# Substitutions in an antibody against ribonuclease VapC

The target was the bacterial ribonuclease VapC: MNGKCLLDTNIVIGLFAAEPAVMQGLREAEQVFIPSIVIGELYYGALHSTRAEENVVRIEQLVASSAILNCDVVTARHYGGIKNELRREGRPVPENDLWIAALALQYQLTLITRDKHFAEIPDLQ

The starting antibody Fv, numbered sequentially along each chain, was: VH: QVQLVESGGGVVRPGRSLRLSCAASGFNFKLYLMNWVRQAPGKGLEWVAYIGTDGSEKYYRDSVKGRFTISRDDSKNTLYLQMNSLRTEDTAVYYCARGYVGISVTGSFIDLVDVWGLGTTVTVSS VL: DIVMTQSPLSLSVTPGEPASISCRSSQSLLRHRGNSFLDWYLQKPGHSPQLLIYLASNRFSGVPDRFSGSGSGTEYTLKISRVEAEDVGVYYCMQNWDFRWTFGQGTKLEIK

Modelled complex:
């Protein structure tokens, strides 16, 4: 297992909460990346919250200090491949999760997640 | 404007108790780890205690374990340090300190102290 | 506990000249290549501490580029390329390899 990781939204929420298991795992990782799509999901959640302004500040601190991965044409190729494979097998996955998985495949990263449906994606670590 | 303001310091005899408070403002207090760090007169910095964001994870230096209790009240944006069975070697300026966890631009886990209070002085003498 | 040892314990520097402070740990602070869990703090006279450097070599926001950190494993260095009067104070290294943080004993920097 390489120590280079990509985080989904629930893990970043766990980081904000300083959950011990999340902190320990990230401390041991060689490199950690965050998808820009995950940042979008965090903004959506923050803007729905009762402390929106303070939560946005926390997100912006994370963005300013973190390695963020954006989707590009290579990501799109992986996305198309994954989506066709899962449709053929009758196993749909939410759109944002497909893009996160595509980034993980593109950059050969281990996806850190609590969602077991990512296990349905071929070649994803 | 992010601020941490300590209070509750004073002069006490050995064996007595004090409760330190730290009022936080300008940020969402419940999302941050909090620390107490102390500095004895003419000495260096010494970490004392750390509390997680939900208050369930608490860590102490060995010399204060069992005597000090760190706690937080997120509804009041306040950090506490209950100091029991005080000793002369506990004499120090006590700083409240905000912890920040994140990921660096090179992809490394960050666990640092980014905001410090002004400190409150505790003197334990007979 | 991980013991942090600084040298020198004090130094006097002419303004405009460089300064170098060393920090040694009793065990490696490296978890992976490039991830050394070592921070540097400055405490100016009459002030609370402030963060300068994290993860051995990263300058914290607002820290001038004359400050630089380097090192790996058990040996680390803070360098100031051109010391200014405002740099006076006590410099501390601190390890955060795990939750049981420890500081070095401090290095007092003086001018003239």

All structures and changes in binding were computed, not measured.

## Trial 1

Given VH tyrosine 100 to phenylalanine and VH serine 104 to arginine, the model expected greatly diminished binding. VH Tyr100 had rested against target Arg58 and Gln61 and hydrogen-bonded to Ser65, whereas phenylalanine made no lasting contact. VH Arg104 kept a backbone bond to target Ser65 but lost the one to Ala67. Either substitution could have been responsible, and the starting design remained the baseline.

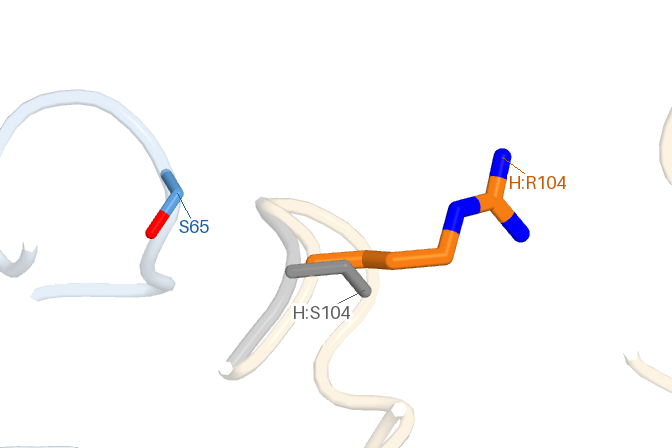
VH serine 104 (gray) to arginine (orange) is shown with target Ser65 (blue). Throughout, dashed lines are the polar contacts of just the one model drawn; a bond that most other predictions lack is treated as absent in the text.

## Trial 2

VH phenylalanine 109 to leucine was assessed with VL histidine 32 to serine. The predicted verdict was neutral, and neither was kept. VH Leu109 still lay against target Met23, Leu26 and Arg27, suggesting that this largely hydrophobic patch did not require a ring. VL Ser32 preserved the hydrogen bond to the target's Glu28 backbone but gave up packing against Ala29 and Glu30.

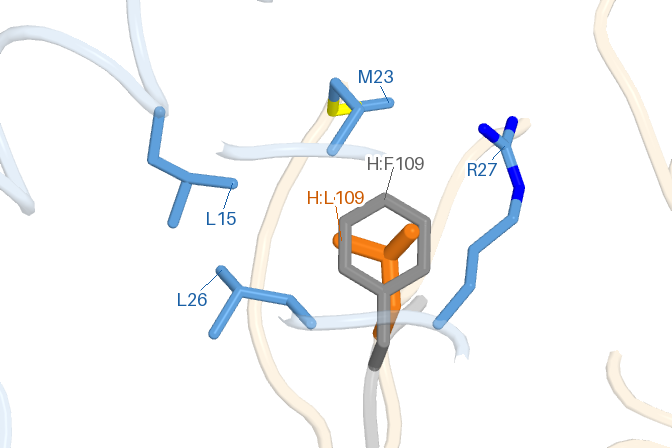
VH phenylalanine 109 to leucine is shown with target Leu15, Met23, Leu26 and Arg27.

## Trial 3

After VH asparagine 28 to phenylalanine and VL asparagine 35 to aspartate, predicted affinity was sharply reduced, and the baseline stood. VH Asn28 had hydrogen-bonded to target Arg51 and Asn55, and VL Asn35 to the target backbone at Ala29 and Glu30. The variant could not be placed reliably. Phenylalanine's inability to form side-chain hydrogen bonds, or repulsion between aspartate and target Glu30, may have contributed.

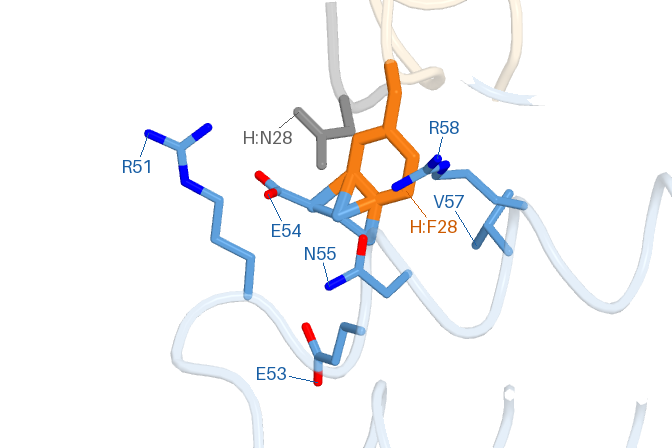
VH asparagine 28 to phenylalanine is shown with target Arg51, Glu54, Asn55 and Arg58.

## Trial 4

For VH aspartate 111 to tyrosine and VL asparagine 35 to valine, modelled binding held roughly steady, and neither was retained. VH Asp111's salt bridge to target Arg27 disappeared, as did VL Asn35's bonds to the target backbone, and neither replacement made a stable contact. These interactions were apparently dispensable, or were offset by new ones, including bonds from VH Tyr100 to the target backbone at Gln61 and Leu62.

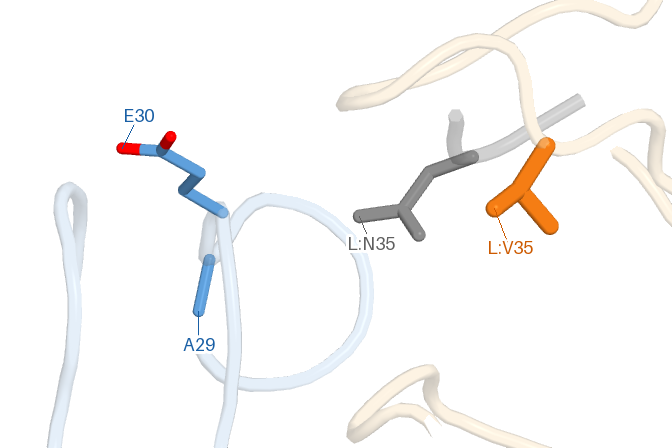
VL asparagine 35 to valine is shown with target Ala29 and Glu30.

## Trial 5

With VH glycine 102 to isoleucine and VH threonine 106 to leucine, binding was expected to be much weaker, and both were discarded. VH Gly102 had only grazed target Leu15 and Leu62, while the VH Thr106 backbone had bonded to target Gln31. No dependable complex emerged. A branched side chain in place of glycine may have crowded the interface or distorted the CDR-H3 loop, though its effect was not isolated.

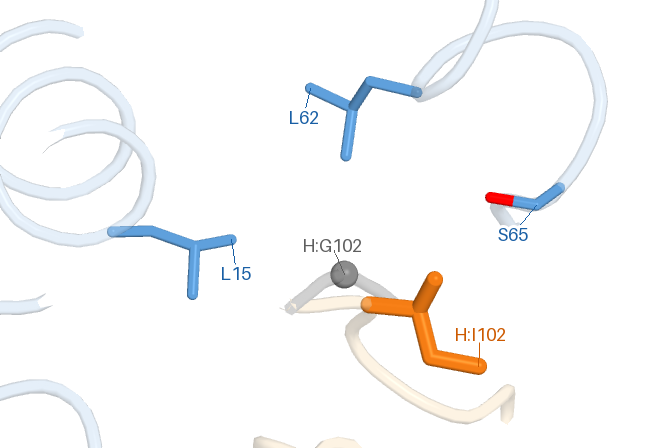
VH glycine 102 to isoleucine is overlaid on the baseline pose with target Leu15, Leu62 and Ser65.

## Trial 6

VH tyrosine 50 to aspartate was paired with VH valine 101 to tyrosine. The prediction was a large loss, leaving the baseline in place. VH Tyr50 had scarcely reached target Met23, whereas VH Val101 had nestled against target Leu15 and Met23 and bonded through its backbone to Arg58. The variant's position was uncertain. Tyrosine may have been too bulky, or the new charge unwelcome near a nonpolar surface.

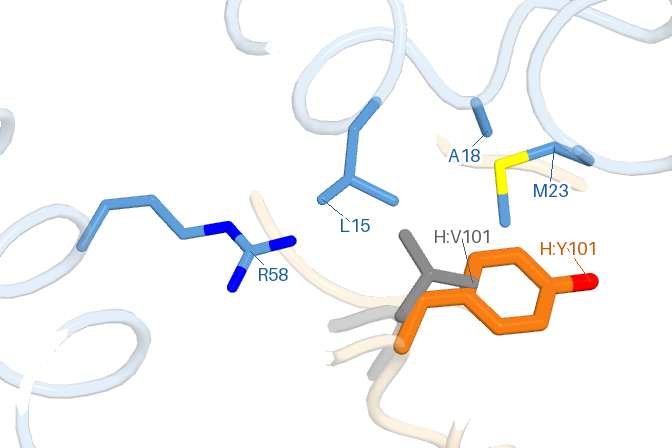
VH valine 101 to tyrosine is shown with target Leu15, Ala18, Met23 and Arg58.

## Trial 7

Computed affinity after VH tyrosine 32 to isoleucine and VH glycine 107 to alanine was reduced, and the pair was dropped. VH Ile32 lost tyrosine's packing against target Arg58 and its hydrogen bond to Gln61. VH Ala107 kept the backbone bond to target Val32 and added contact with Gln31 and Phe33. The missing tyrosine seemed the likelier cause, although hydrogen bonds elsewhere were also lost, including that from neighbouring VH Thr106 to target Gln31.

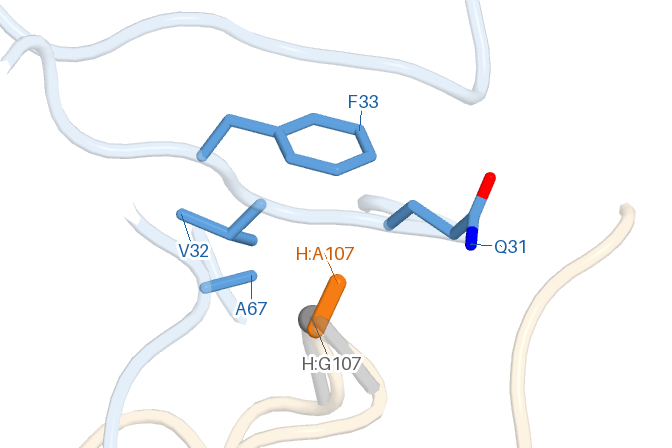
VH glycine 107 to alanine is shown with target Gln31, Val32, Phe33 and Ala67.

## Trial 8

For VH asparagine 28 to tyrosine and VH phenylalanine 109 to aspartate, predicted binding was far lower, and the baseline stayed. No convincing binding arrangement was found. Aspartate probably suited target Met23 and Leu26 poorly, since burying a charge is costly. However, a ring had again replaced the VH Asn28 amide that bonded to target Arg51 and Asn55, so the cause remained ambiguous.

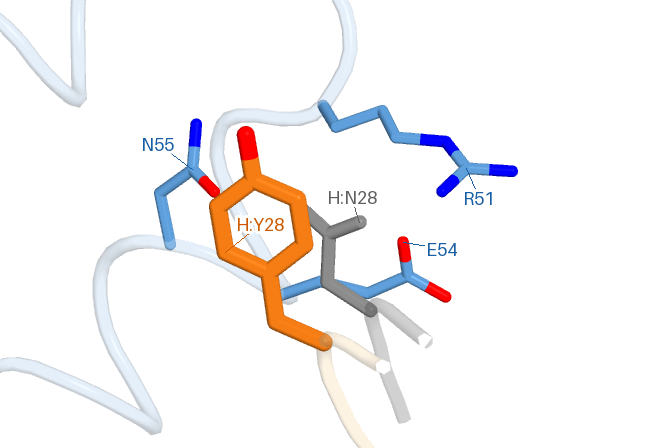
VH asparagine 28 to tyrosine is overlaid on the baseline pose with target Arg51, Glu54 and Asn55.

## Trial 9

Given VH tyrosine 100 to asparagine and VL phenylalanine 37 to isoleucine, the model expected much poorer binding, and neither was adopted. The VH ring had lain against target Arg58 and the VL ring against target Arg27. Aromatic faces pack well against arginine, so removing both plausibly hurt, but there was no trustworthy structure to confirm this.

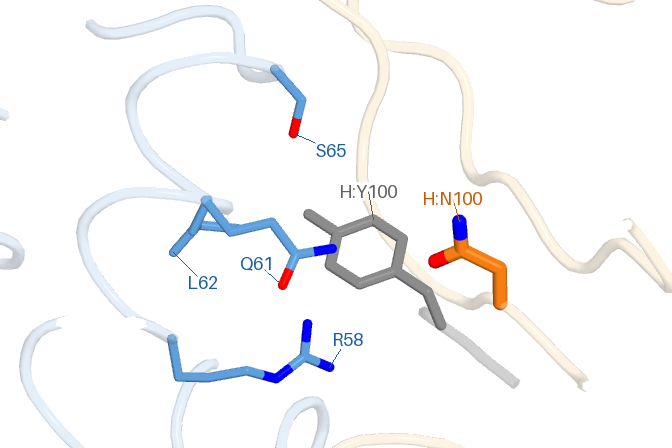
VH tyrosine 100 to asparagine is shown with target Arg58, Gln61, Leu62 and Ser65.

## Trial 10

VH phenylalanine 109 to isoleucine was evaluated with VL arginine 31 to tryptophan. The computed verdict was a heavy loss, and both were set aside. Both original residues had touched target Arg27, and the variant had no well-defined placement. Because leucine had been tolerated at VH 109, isoleucine's branching near the backbone or tryptophan's bulk seemed a likelier cause than losing the phenyl ring.

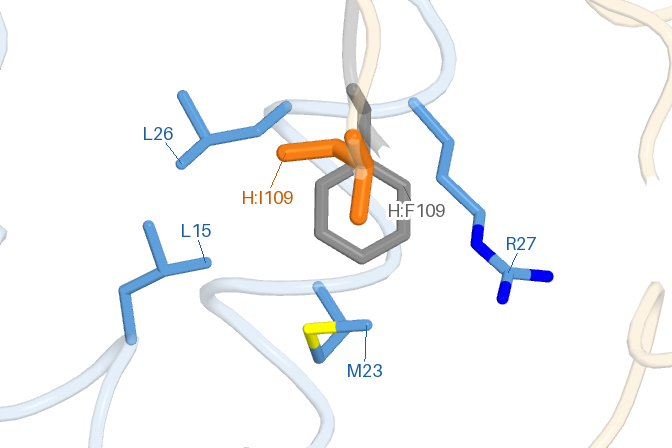
VH phenylalanine 109 to isoleucine is shown with target Leu15, Met23, Leu26 and Arg27.

## Trial 11

After VL arginine 31 to serine and VL phenylalanine 37 to tyrosine, predicted affinity fell steeply, and the baseline was unchanged. Both original side chains had packed against target Arg27. Serine removed a positive charge close to that arginine, yet no reliable complex resulted. The long side chain's packing may have outweighed the repulsion, or tyrosine's hydroxyl may have fitted poorly.

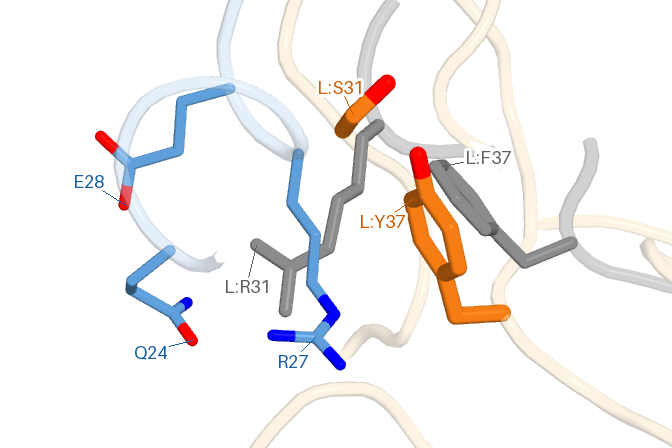
VL arginine 31 to serine and phenylalanine 37 to tyrosine are shown with target Gln24, Arg27 and Glu28.

## Trial 12

For VH valine 101 to glutamine and VH glycine 107 to glutamine, modelled binding was about level, and neither was carried forward. VH Gln101 retained contact with target Met23 and Arg58 but lost Leu15. VH Gln107 kept its backbone bond to target Val32 and reached Gln31 and Ala67. Elsewhere, the bond from VH Tyr100 to target Ser65 vanished. Both substituted positions may have tolerated flexible glutamine because their backbone bonds survived.

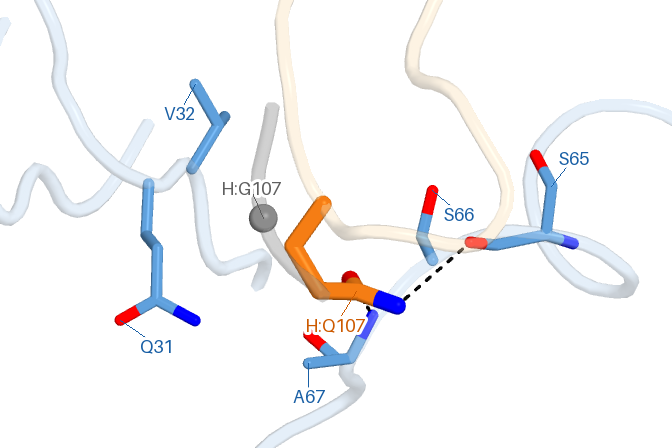
VH glycine 107 to glutamine is shown with target Gln31, Val32 and Ala67.

## Trial 13

Given VH threonine 53 to proline and VL arginine 33 to tyrosine, the model expected improved binding, and this variant became the baseline. VH Pro53 gave up a hydrogen bond to the target's Ala17 backbone but packed against both Ala17 and Ala18. VL Tyr33 exchanged a salt bridge with target Glu30 for packing against Gly3, Ala29 and Glu30 and bonds to the Met1 and Gly3 backbone. Broader surface contact at either site could have explained the gain.

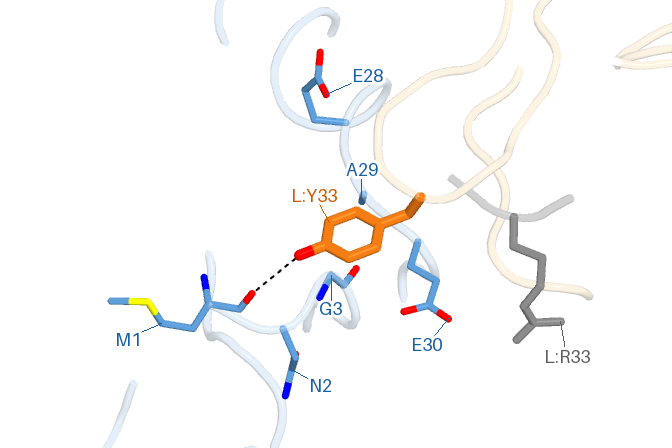
VL arginine 33 to tyrosine is shown with target Met1, Gly3, Ala29 and Glu30, with the old binder overlaid on the new pose.

## Trial 14

VH glutamate 57 to threonine and VH valine 105 to leucine were assessed on the new baseline. The predicted verdict was neutral, and neither was kept. The shorter VH Thr57 only brushed target Pro20, where glutamate had packed. VH Leu105 preserved the backbone bond and packing with target Ser65 and extended to Ser66. The two effects may have been small or may have cancelled.

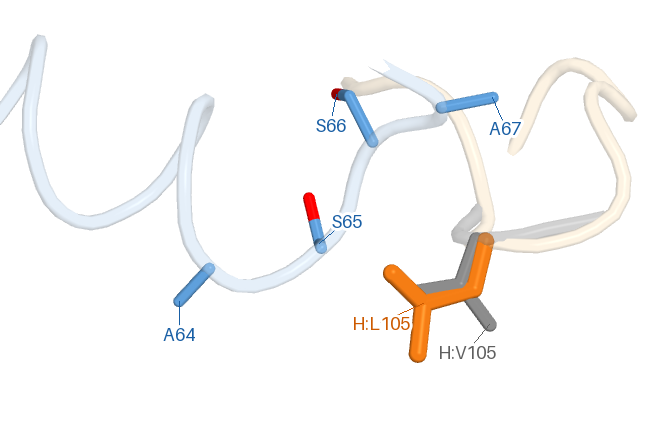
VH valine 105 to leucine is shown with target Ala64, Ser65, Ser66 and Ala67.

## Trial 15

Predicted affinity after VH leucine 31 to phenylalanine and VH isoleucine 103 to leucine was improved, and both were kept. VH Leu31 had packed only against target Arg58; phenylalanine also covered Glu54 and bonded through its backbone to Arg58. Adjacent VH Lys30 gained a salt bridge to target Glu54. VH Leu103 lost a backbone bond to target Ser66 but added Ile34 to its nonpolar partners Leu15 and Val32. Together these gains apparently outweighed the losses, which included VH Tyr32's bond to target Gln61.

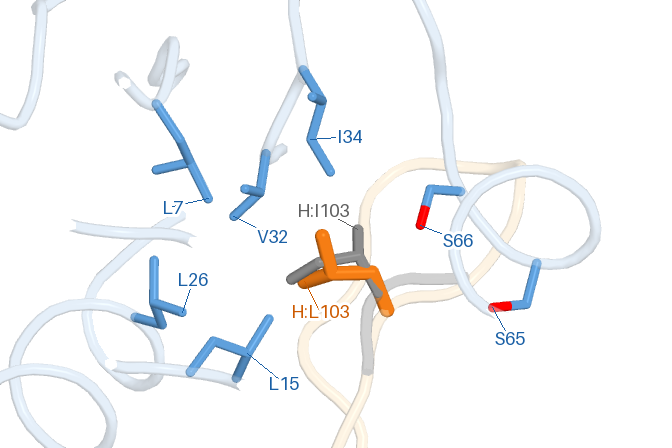
VH isoleucine 103 to leucine is shown with target Leu15, Val32, Ile34, Ser65 and Ser66.

## The final design and the target's preferences

The best design combined VH Phe31, Pro53 and Leu103 with VL Tyr33, and was predicted to bind far better than the start.

Its sequence was: VH: QVQLVESGGGVVRPGRSLRLSCAASGFNFKFYLMNWVRQAPGKGLEWVAYIGPDGSEKYYRDSVKGRFTISRDDSKNTLYLQMNSLRTEDTAVYYCARGYVGLSVTGSFIDLVDVWGLGTTVTVSS VL: DIVMTQSPLSLSVTPGEPASISCRSSQSLLRHYGNSFLDWYLQKPGHSPQLLIYLASNRFSGVPDRFSGSGSGTEYTLKISRVEAEDVGVYYCMQNWDFRWTFGQGTKLEIK

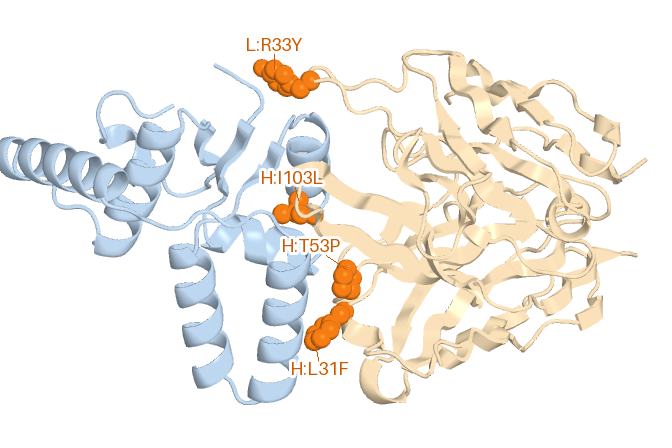
The final complex is shown with the target pale blue, the binder pale orange and the substituted side chains as orange spheres.

The predictions favored a CDR-H3 whose backbone, from VH 103 to 107, bonded to target Gln31, Val32 and Ser65. Hydrophobic side chains supported it: leucine at VH 103 against target Leu15, Val32 and Ile34, and phenylalanine or leucine at VH 109 against target Met23 and Leu26. Around this core they favored broad packing, with aromatic rings at VH 31 (target Glu54 and Arg58) and VL 33 (target Gly3 and Glu30), and proline at VH 53 (target Ala17 and Ala18). VL Arg31 and Phe37 appeared worth keeping beside target Arg27, while the original salt bridges seemed replaceable.

The predictions disfavored variants with rings at VH 28 or 101, isoleucine at VH 102, or aspartate or isoleucine at VH 109. They also disfavored those replacing VH Tyr32 or Tyr100, although neither held a steady contact in the final complex. Because every substitution was tried with a partner, each single-position preference remained an inference.